Designing a minibinder against an ArsR-type helix-turn-helix protein

An arginine projects from a strand of the target with glutamates nearby, so a binder meets both charges within a small area. The target is an HTH arsR-type domain-containing protein from unclassified Chloroflexota, and the binder is an 83-residue helical miniprotein. All structures and effects on binding described here are computer predictions, with no laboratory measurement behind them.

Target sequence: MNGYRWLAKRMKALGHPVRLEIVEVLATEGESCVCHLEARLGLRQANISQHLSRLREAGLVTDRREGLNVYYSLADEHVPSLLAEGRRGMPRGMAPARRRTKGACPCPRCAHEARKARVTPLRIASQDGMH

Starting binder: SVEEARQQFEELLEYLKKNPSRENLEEGLRIMREIRDANHAIFLEAYAEAGSEAEKVEVIVANIRANKAKNELHDFIQRKLAQ

Predicted structure:
């Protein structure tokens, strides 16, 4: 019985069209701020924040603060497979995810990431006891 | 790769745990941000190039794991800088 309560909580959190869209964006586009989600879904920030809170309470997303910005990402490794399986039963011609807007997110991170894409090998500072 | 980014976050965290000077923590934050930005581009490219649904799921899962490692690193640095 406790296992079904845990599962039901997570399924209930996923059981809303907007929350499924949010999870899809986080899965396919990665860590995102609320303004990015607003731009992608065409919904107001307060609405998205309310849905993010429900997803976070169910352990499906997590947030990270960096300065004045809050970024959300998926916390559950199993959600991508769950959504993929759910999409297999979708009738042809029924569009599950609508990209409501095409505008780029104006937040500093989205703009800067496109211009600074390079993996740098880890350089660990080697100091004689000072750092 | 996204898996390499995860490893870099973990290695940086372990280094900073042993060497938590303010200078190292501040440099670690800058390095974390560079890895994050590079990984974001690598992830988007890998996702776009994935040929099957199973491959897309694998790329997404790898990115979830990399983000978890990044979040642990970021939380550690912020906590130490606040002391």
């Amino acid at each position: 019985m406790n296992g079904y309560r845990w599962l039901a909580k997570r399924m209930k959190a996923l059981g809303h069209p907007v929350r499924l869209e949010i999870v899809e964006v986080l899965a396919t586009e990665g860590e995102s701020c609320v303004c990015h989600l607003e731009a992608r879904l065409g919904l107001r920030q307060a609405n998205i924040s309310q849905h993010l809170s429900r997803l976070r309470e169910a352990g499906l997303v997590t947030d990270r603060r960096e300065g004045l910005n809050v970024y959300y990402s998926l916390a559950d490794e199993h959600v991508p497979s769950l959504l993929a399986e759910g999409r297999r039963g979708m009738p042809r011609g029924m569009a599950p995810a609508r990209r409501r807007t095409k505008g780029a997110c104006p937040c500093p991170r989205c703009a800067h990431e496109a211009r600074k894409a390079r993996v740098t090998p880890l350089r660990i500072a080697s100091q004689d006891g000072m750092h | 790769s996204v898996e390499e980014a995860r490893q870099q976050f973990e290695e940086l965290l372990e280094y900073l745990k042993k060497n938590p000077s303010r200078e190292n923590l501040e440099e670690g934050l800058r390095i974390m941000r560079e890895i994050r930005d590079a990984n974001h581009a690598i992830f988007l490219e890998a996702y776009a190039e994935a040929g099957s649904e199973a491959e897309k799921v694998e790329v997404i899962v790898a990115n979830i794991r990399a983000n978890k490692a990044k979040n642990e690193l970021h939380d550690f640095i912020q906590r130490k800088l606040a002391q």

That arginine is target R64. At the start, binder H74 rests against it, while binder R36 and K70 bring positive charges close as they pair with target E66 and E31, respectively. Along the binder's third helix, I60 and I64 cover a patch around target A27, L74 and P80, and binder R65 and K68 pair with target E77. From the second helix, F43, L44 and Y47 lie over target T28 and E29. Each variant carries swaps in the binder and is compared with the parent, the best design so far.

F43S with K68L is predicted to weaken binding greatly. In the parent, F43 covers target T28 and E29, while K68 hydrogen-bonds to the backbone of target A75 and pairs with target E77. The variant cannot be placed reliably on the target, so its contacts are unknown, but losing either the ring or the charge could be responsible.

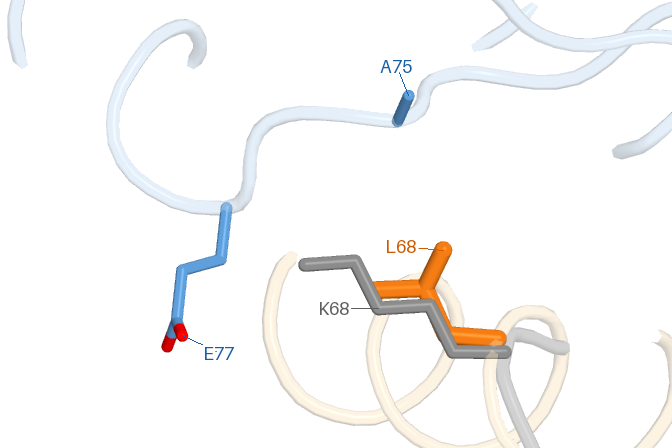
K68L beside target A75 and E77, with the old side chain in gray, the new one in orange and target residues in blue. Each close-up shows one of several predicted models, with close polar atoms joined by dashes; the text counts only contacts that most of the models share.

S21G with E23K leaves the modelled interaction about where it was. These positions, in a loop and the second helix, make no lasting contact with the target before or after. Binder H40 loses its hydrogen bond to target E113 at no apparent cost, and the starting design remains the parent.

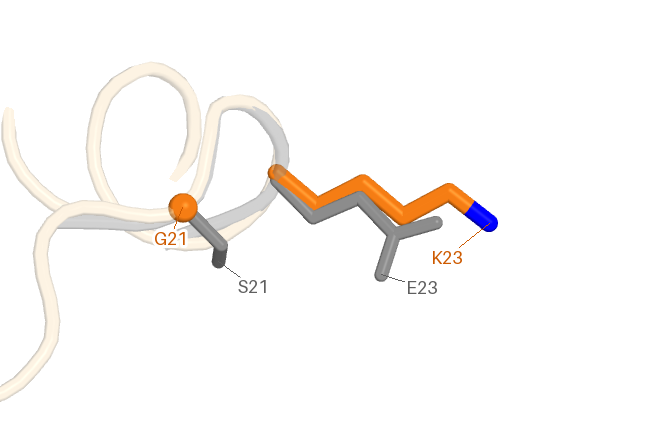
E23K and S21G, with the old binder laid onto the new pose and no target residue near enough to draw.

M32F with H74W outperforms the parent in silico, and both swaps are carried forward. M32 has no stable partner, whereas F32 reaches from the second helix to target R64. W74 keeps the histidine's contact with that arginine, spreads over target R65 and E66, and hydrogen-bonds to the backbone of target R65. Aromatic faces suit arginine's flat, charged end, so either ring could supply the gain.

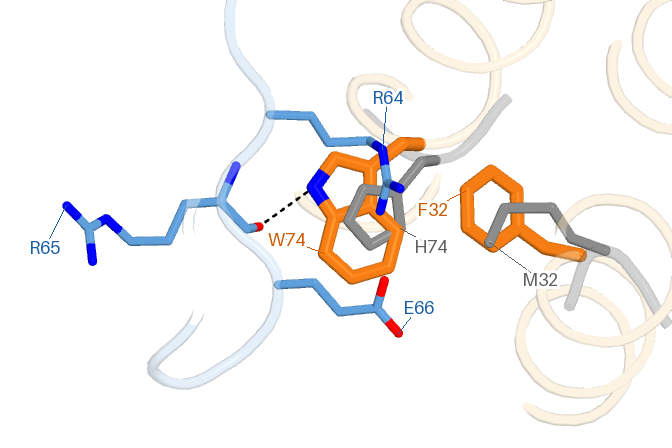
H74W and M32F with target R64, R65 and E66.

With R65K and N71V, both on the third helix, the modelled interaction gets weaker. The lysine preserves the salt bridge to target E77 but loses the arginine's packing against it. Position 71 leaves target R64 for target T62, and the binder shifts. Charge alone may be insufficient at 65, though the valine could equally be the problem.

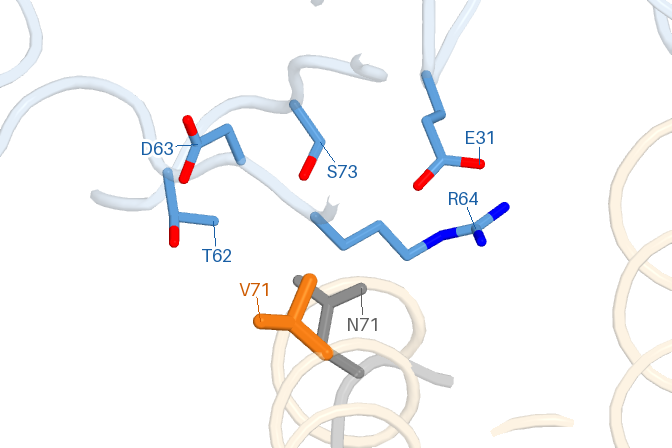
N71V among target E31, T62, D63, R64 and S73.

R33A, K70Q and W74H together are favored by the calculation, and this variant becomes the parent. A33 gives up a salt bridge to target E66, and H74 loses the tryptophan's backbone hydrogen bond while still touching target R64 and E66. Q70 trades a salt bridge to target E31 for a hydrogen bond and settles against target R64, removing a positive charge close to target R64 and R109. Relief of that repulsion plausibly outweighs the losses, but the binder also moves, and no swap is tested alone.

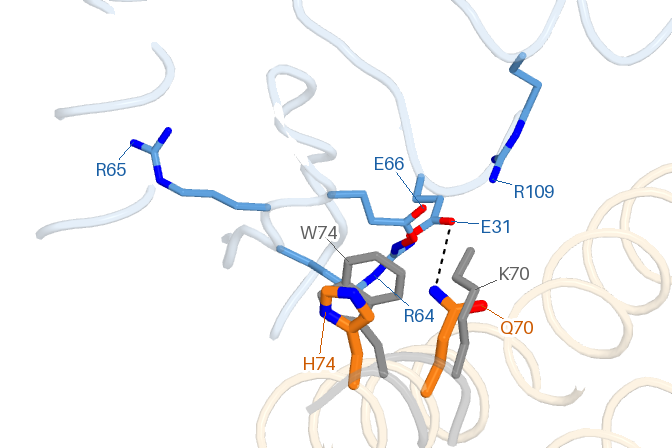
W74H and K70Q with target E31, R64, R65, E66 and R109.

The combination of Y47N, V61N and N63H underperforms badly in silico. N47 replaces a ring lying on target T28 with a hydrogen bond to its backbone. N61 bonds to the backbone of target E77, which valine only grazes, and H63 remains marginal near target G30 and E31. Polar groups must shed water to form such bonds, so these may not repay the lost nonpolar surface.

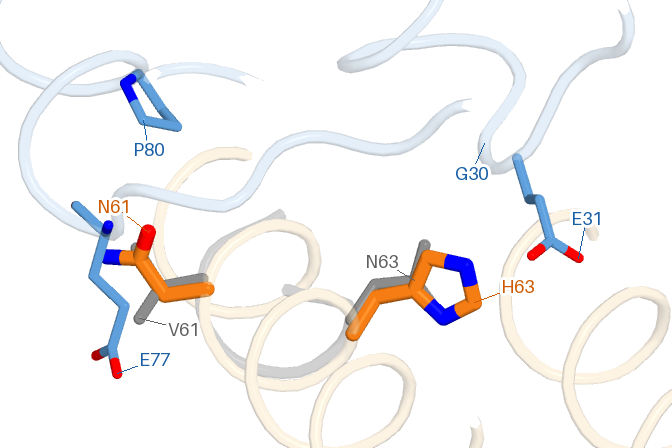
V61N and N63H with target G30, E31, E77 and P80.

F32W, I35F and R36V, all on the second helix, are predicted to weaken binding. W32 stays on target R64 and reaches target E66, and F35 finds target M130. V36 removes a charge near target R64 and R109, but also the salt bridge to target E66, while binder H74 loses its packing and N71 its hydrogen bond to target R64. Easing repulsion apparently cannot compensate when the surrounding network comes apart.

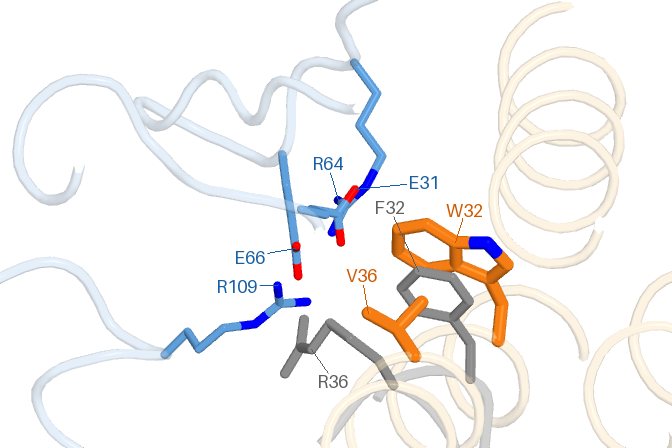
R36V and F32W with target E31, R64, E66 and R109.

The calculation strongly disfavors Q8F with D37L. Position 8, on the first helix, stays clear of the target, while the leucine gains contacts with target R109 and H112 that the aspartate lacks. The contacts do not explain the drop. Removing a negative charge near a basic stretch of the target is one possible cause.

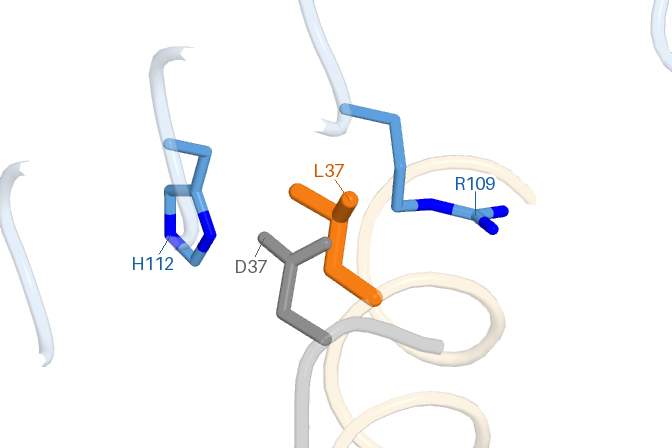
D37L beside target R109 and H112.

With A38F, F43Y and V61D, the modelled interaction becomes much weaker. F38 only brushes target A117 and V119. Y43 hydrogen-bonds to the backbone of target A27 but gives up the phenylalanine's hold on target T28 and E29, and the binder repositions. D61 puts a carboxylate against target E77, so repulsion between acids is a likely contributor alongside the displaced ring.

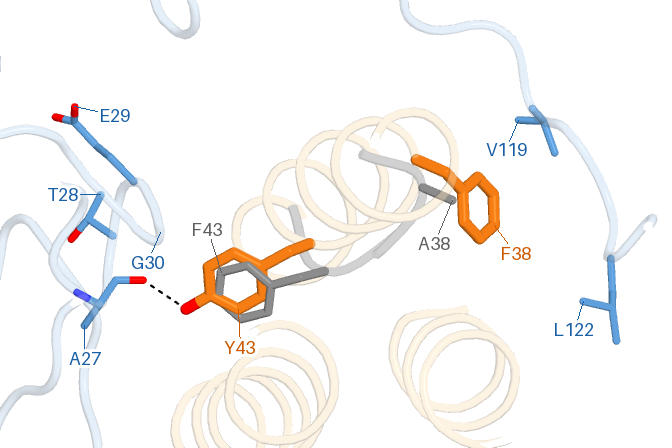
F43Y and A38F with target A27, T28, E29, G30, V119 and L122.

D37T with I64Y is predicted to weaken binding sharply. I64 sits among target L74, D76, E77 and P80; the tyrosine picks up target A75 but loses the proline, and binder N67 comes away from target S73. The ring may fit poorly where a compact branched chain sits well. However, T37, which merely skims target H112, again removes the aspartate, so the blame cannot be assigned.

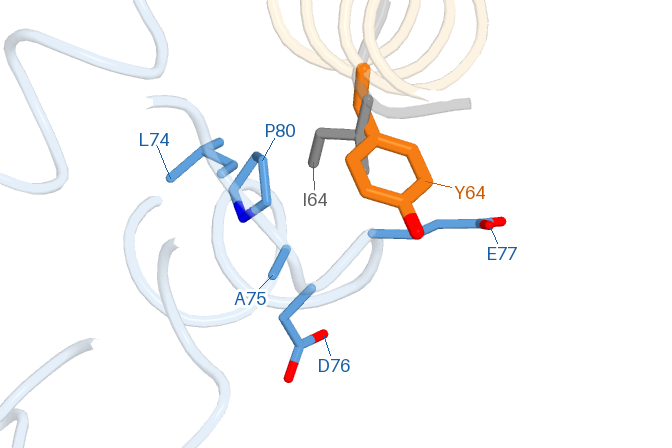
I64Y among target L74, A75, D76, E77 and P80.

Q8V with F32I underperforms the parent by a wide margin in silico. Position 8 has no lasting target contact in either form. Isoleucine at 32 fails to reach target R64, and binder Q70 loses its hydrogen bond to target E31. This suggests that the ring provides something hydrophobicity alone cannot, although valine at 8 might also unsettle the first helix.

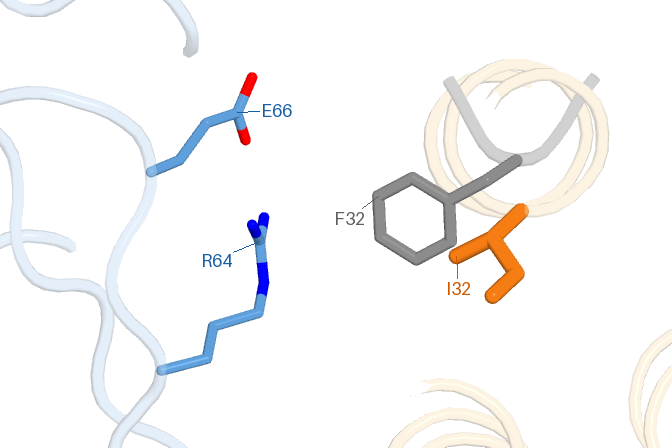
F32I beside target R64 and E66.

F32L, V61K and R65Q are heavily disfavored by the calculation. Leucine, like isoleucine, loses the contact with target R64. Binder Q65 retains only a hydrogen bond to target E77 in place of a salt bridge, and K61 hardly reaches that glutamate, so it offers no substitute. Separate parts of the interface suffer together, and either could account for the result.

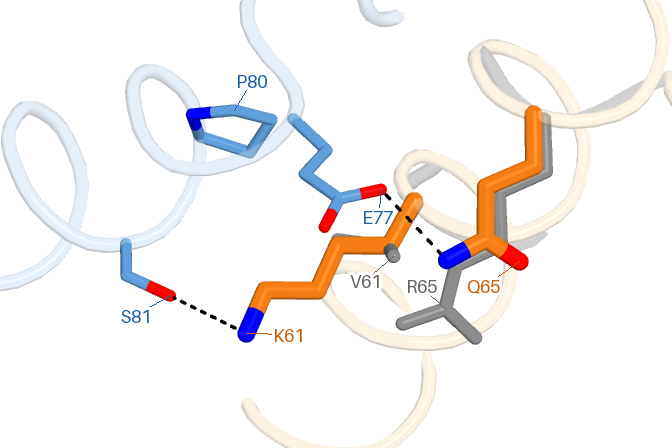
R65Q and V61K with target E77, P80 and S81.

I35L with I60T makes little difference to predicted binding, and the parent is retained. Position 35 stays off the target. T60 keeps the isoleucine's contacts with target A27 and P80 and adds a hydrogen bond to the alanine's backbone. Threonine branches at the same carbon as isoleucine, which may let it fill much the same space.

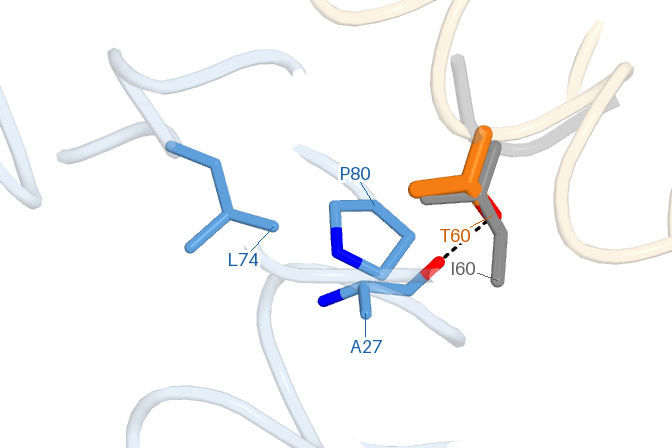
I60T with target A27, L74 and P80.

E53M and N67Y, on the third helix, make the modelled interaction weaker. M53 touches target A84 but forfeits the glutamate's salt bridge to target R87. Y67 keeps the contact with target S73 and extends across target G30 and E31, bonding to the latter's backbone. The lost charge pair may matter more than the added surface, or the larger ring may be awkward to accommodate.

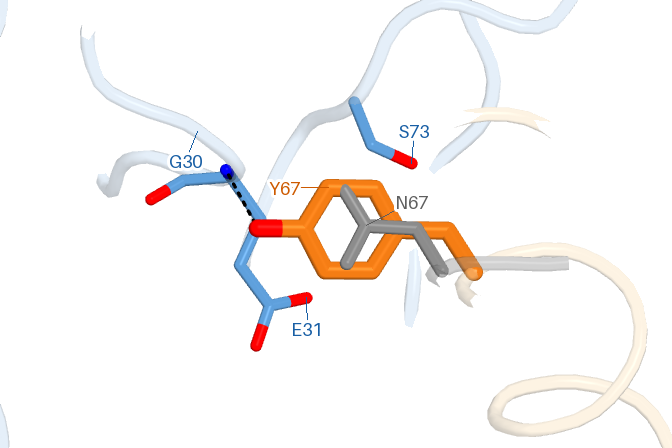
N67Y with target G30, E31 and S73.

Q8N with R65Y underperforms in silico. N8 makes only glancing contact with target L122 and I124. The tyrosine still lies against target E77 and hydrogen-bonds to it, but cannot form the arginine's salt bridge, and binder I64 slips off target D76. Since the packing at 65 survives, the missing charge is a reasonable suspect.

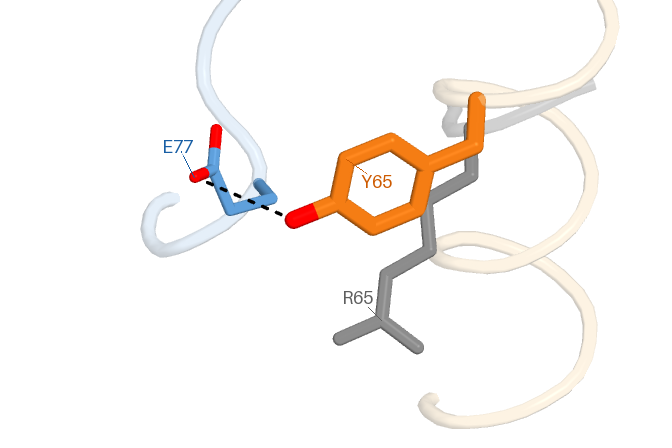
R65Y beside target E77.

Q7R, I35L and Q70R are disfavored by the calculation. Positions 7 and 35 engage no target residue before or after. R70 forms a salt bridge with target E31 but returns positive charge to the neighborhood of target R64 and R109, and binder N71 loses its hydrogen bond to target R64. This echoes the earlier lysine and supports the inference that a neutral side chain suits position 70.

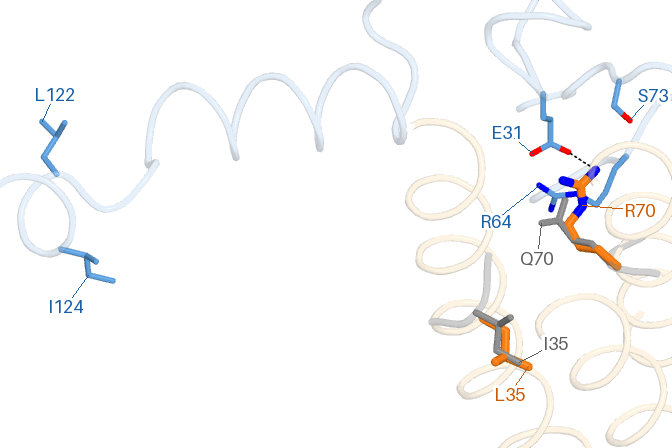
Q70R and I35L with target E31, R64, S73, L122 and I124.

E34P with R65H is predicted to weaken binding. The histidine, probably uncharged, hydrogen-bonds to target E77 without the arginine's salt bridge or packing. Position 34 goes from no stable contact to a faint one with target L122, but proline within the second helix may distort the backbone, giving another possible cause.

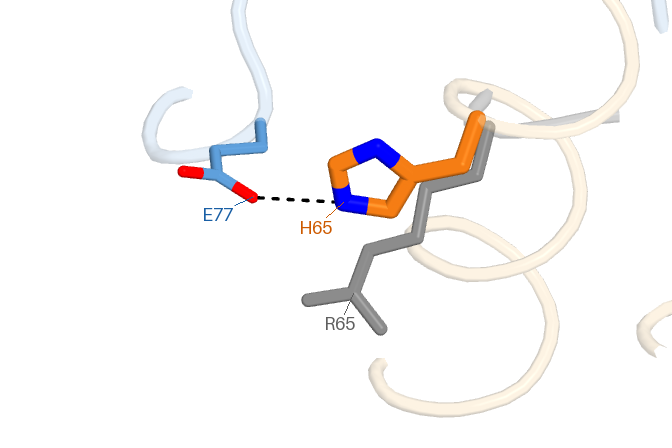
R65H beside target E77.

With E34I and I60Y, the modelled interaction gets far weaker. Position 34 remains out of contact, and Y60 meets target A27 and P80 just as isoleucine does, so the contacts leave the loss unexplained. Given that threonine is tolerated here, excess bulk seems more plausible than polarity, though losing the glutamate could also contribute.

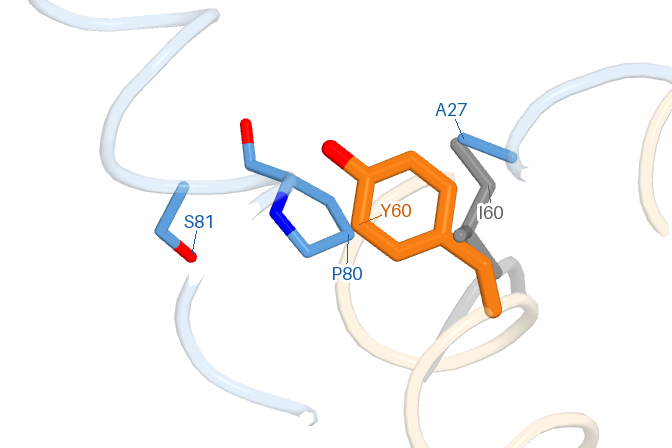
I60Y with target A27, P80 and S81.

The best design overall is the parent produced by R33A, K70Q and W74H, which far outperforms the start in silico. Because position 74 returns to histidine, its net changes are M32F, R33A and K70Q. Its interface is predicted with confidence.

Final binder: SVEEARQQFEELLEYLKKNPSRENLEEGLRIFAEIRDANHAIFLEAYAEAGSEAEKVEVIVANIRANKAQNELHDFIQRKLAQ

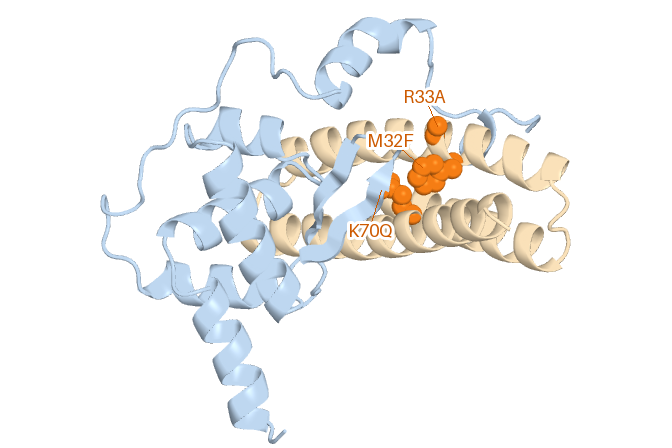
The whole final complex, with the target in pale blue, the binder in pale orange and side chains that differ from the start as orange spheres.

The predictions favor a binder that surrounds target R64 with aromatic and neutral polar side chains: phenylalanine at 32, glutamine at 70, asparagine at 71 and histidine at 74. They favor designs that keep binder R36 paired with target E66, binder E53 with target R87 and binder R65 with target E77, while the arginine at 33 appears dispensable. The nonpolar part of the interface rests on binder F43, L44 and Y47 over target T28 to G30, and on compact branched residues at 60 and 64 around target P80, with threonine tolerated at 60.

Since the swaps come in groups, the cautions are inferences. The calculation disfavors variants with an aliphatic residue at binder position 32, a positive charge at 70, a neutral residue at 65, a polar or charged one at 61, or tyrosine at 60 or 64. Variants lacking binder D37 also fare poorly, although it has no steady partner. Added contacts alone are a poor guide here, and the predictions favor close fit and charges that suit all their neighbors.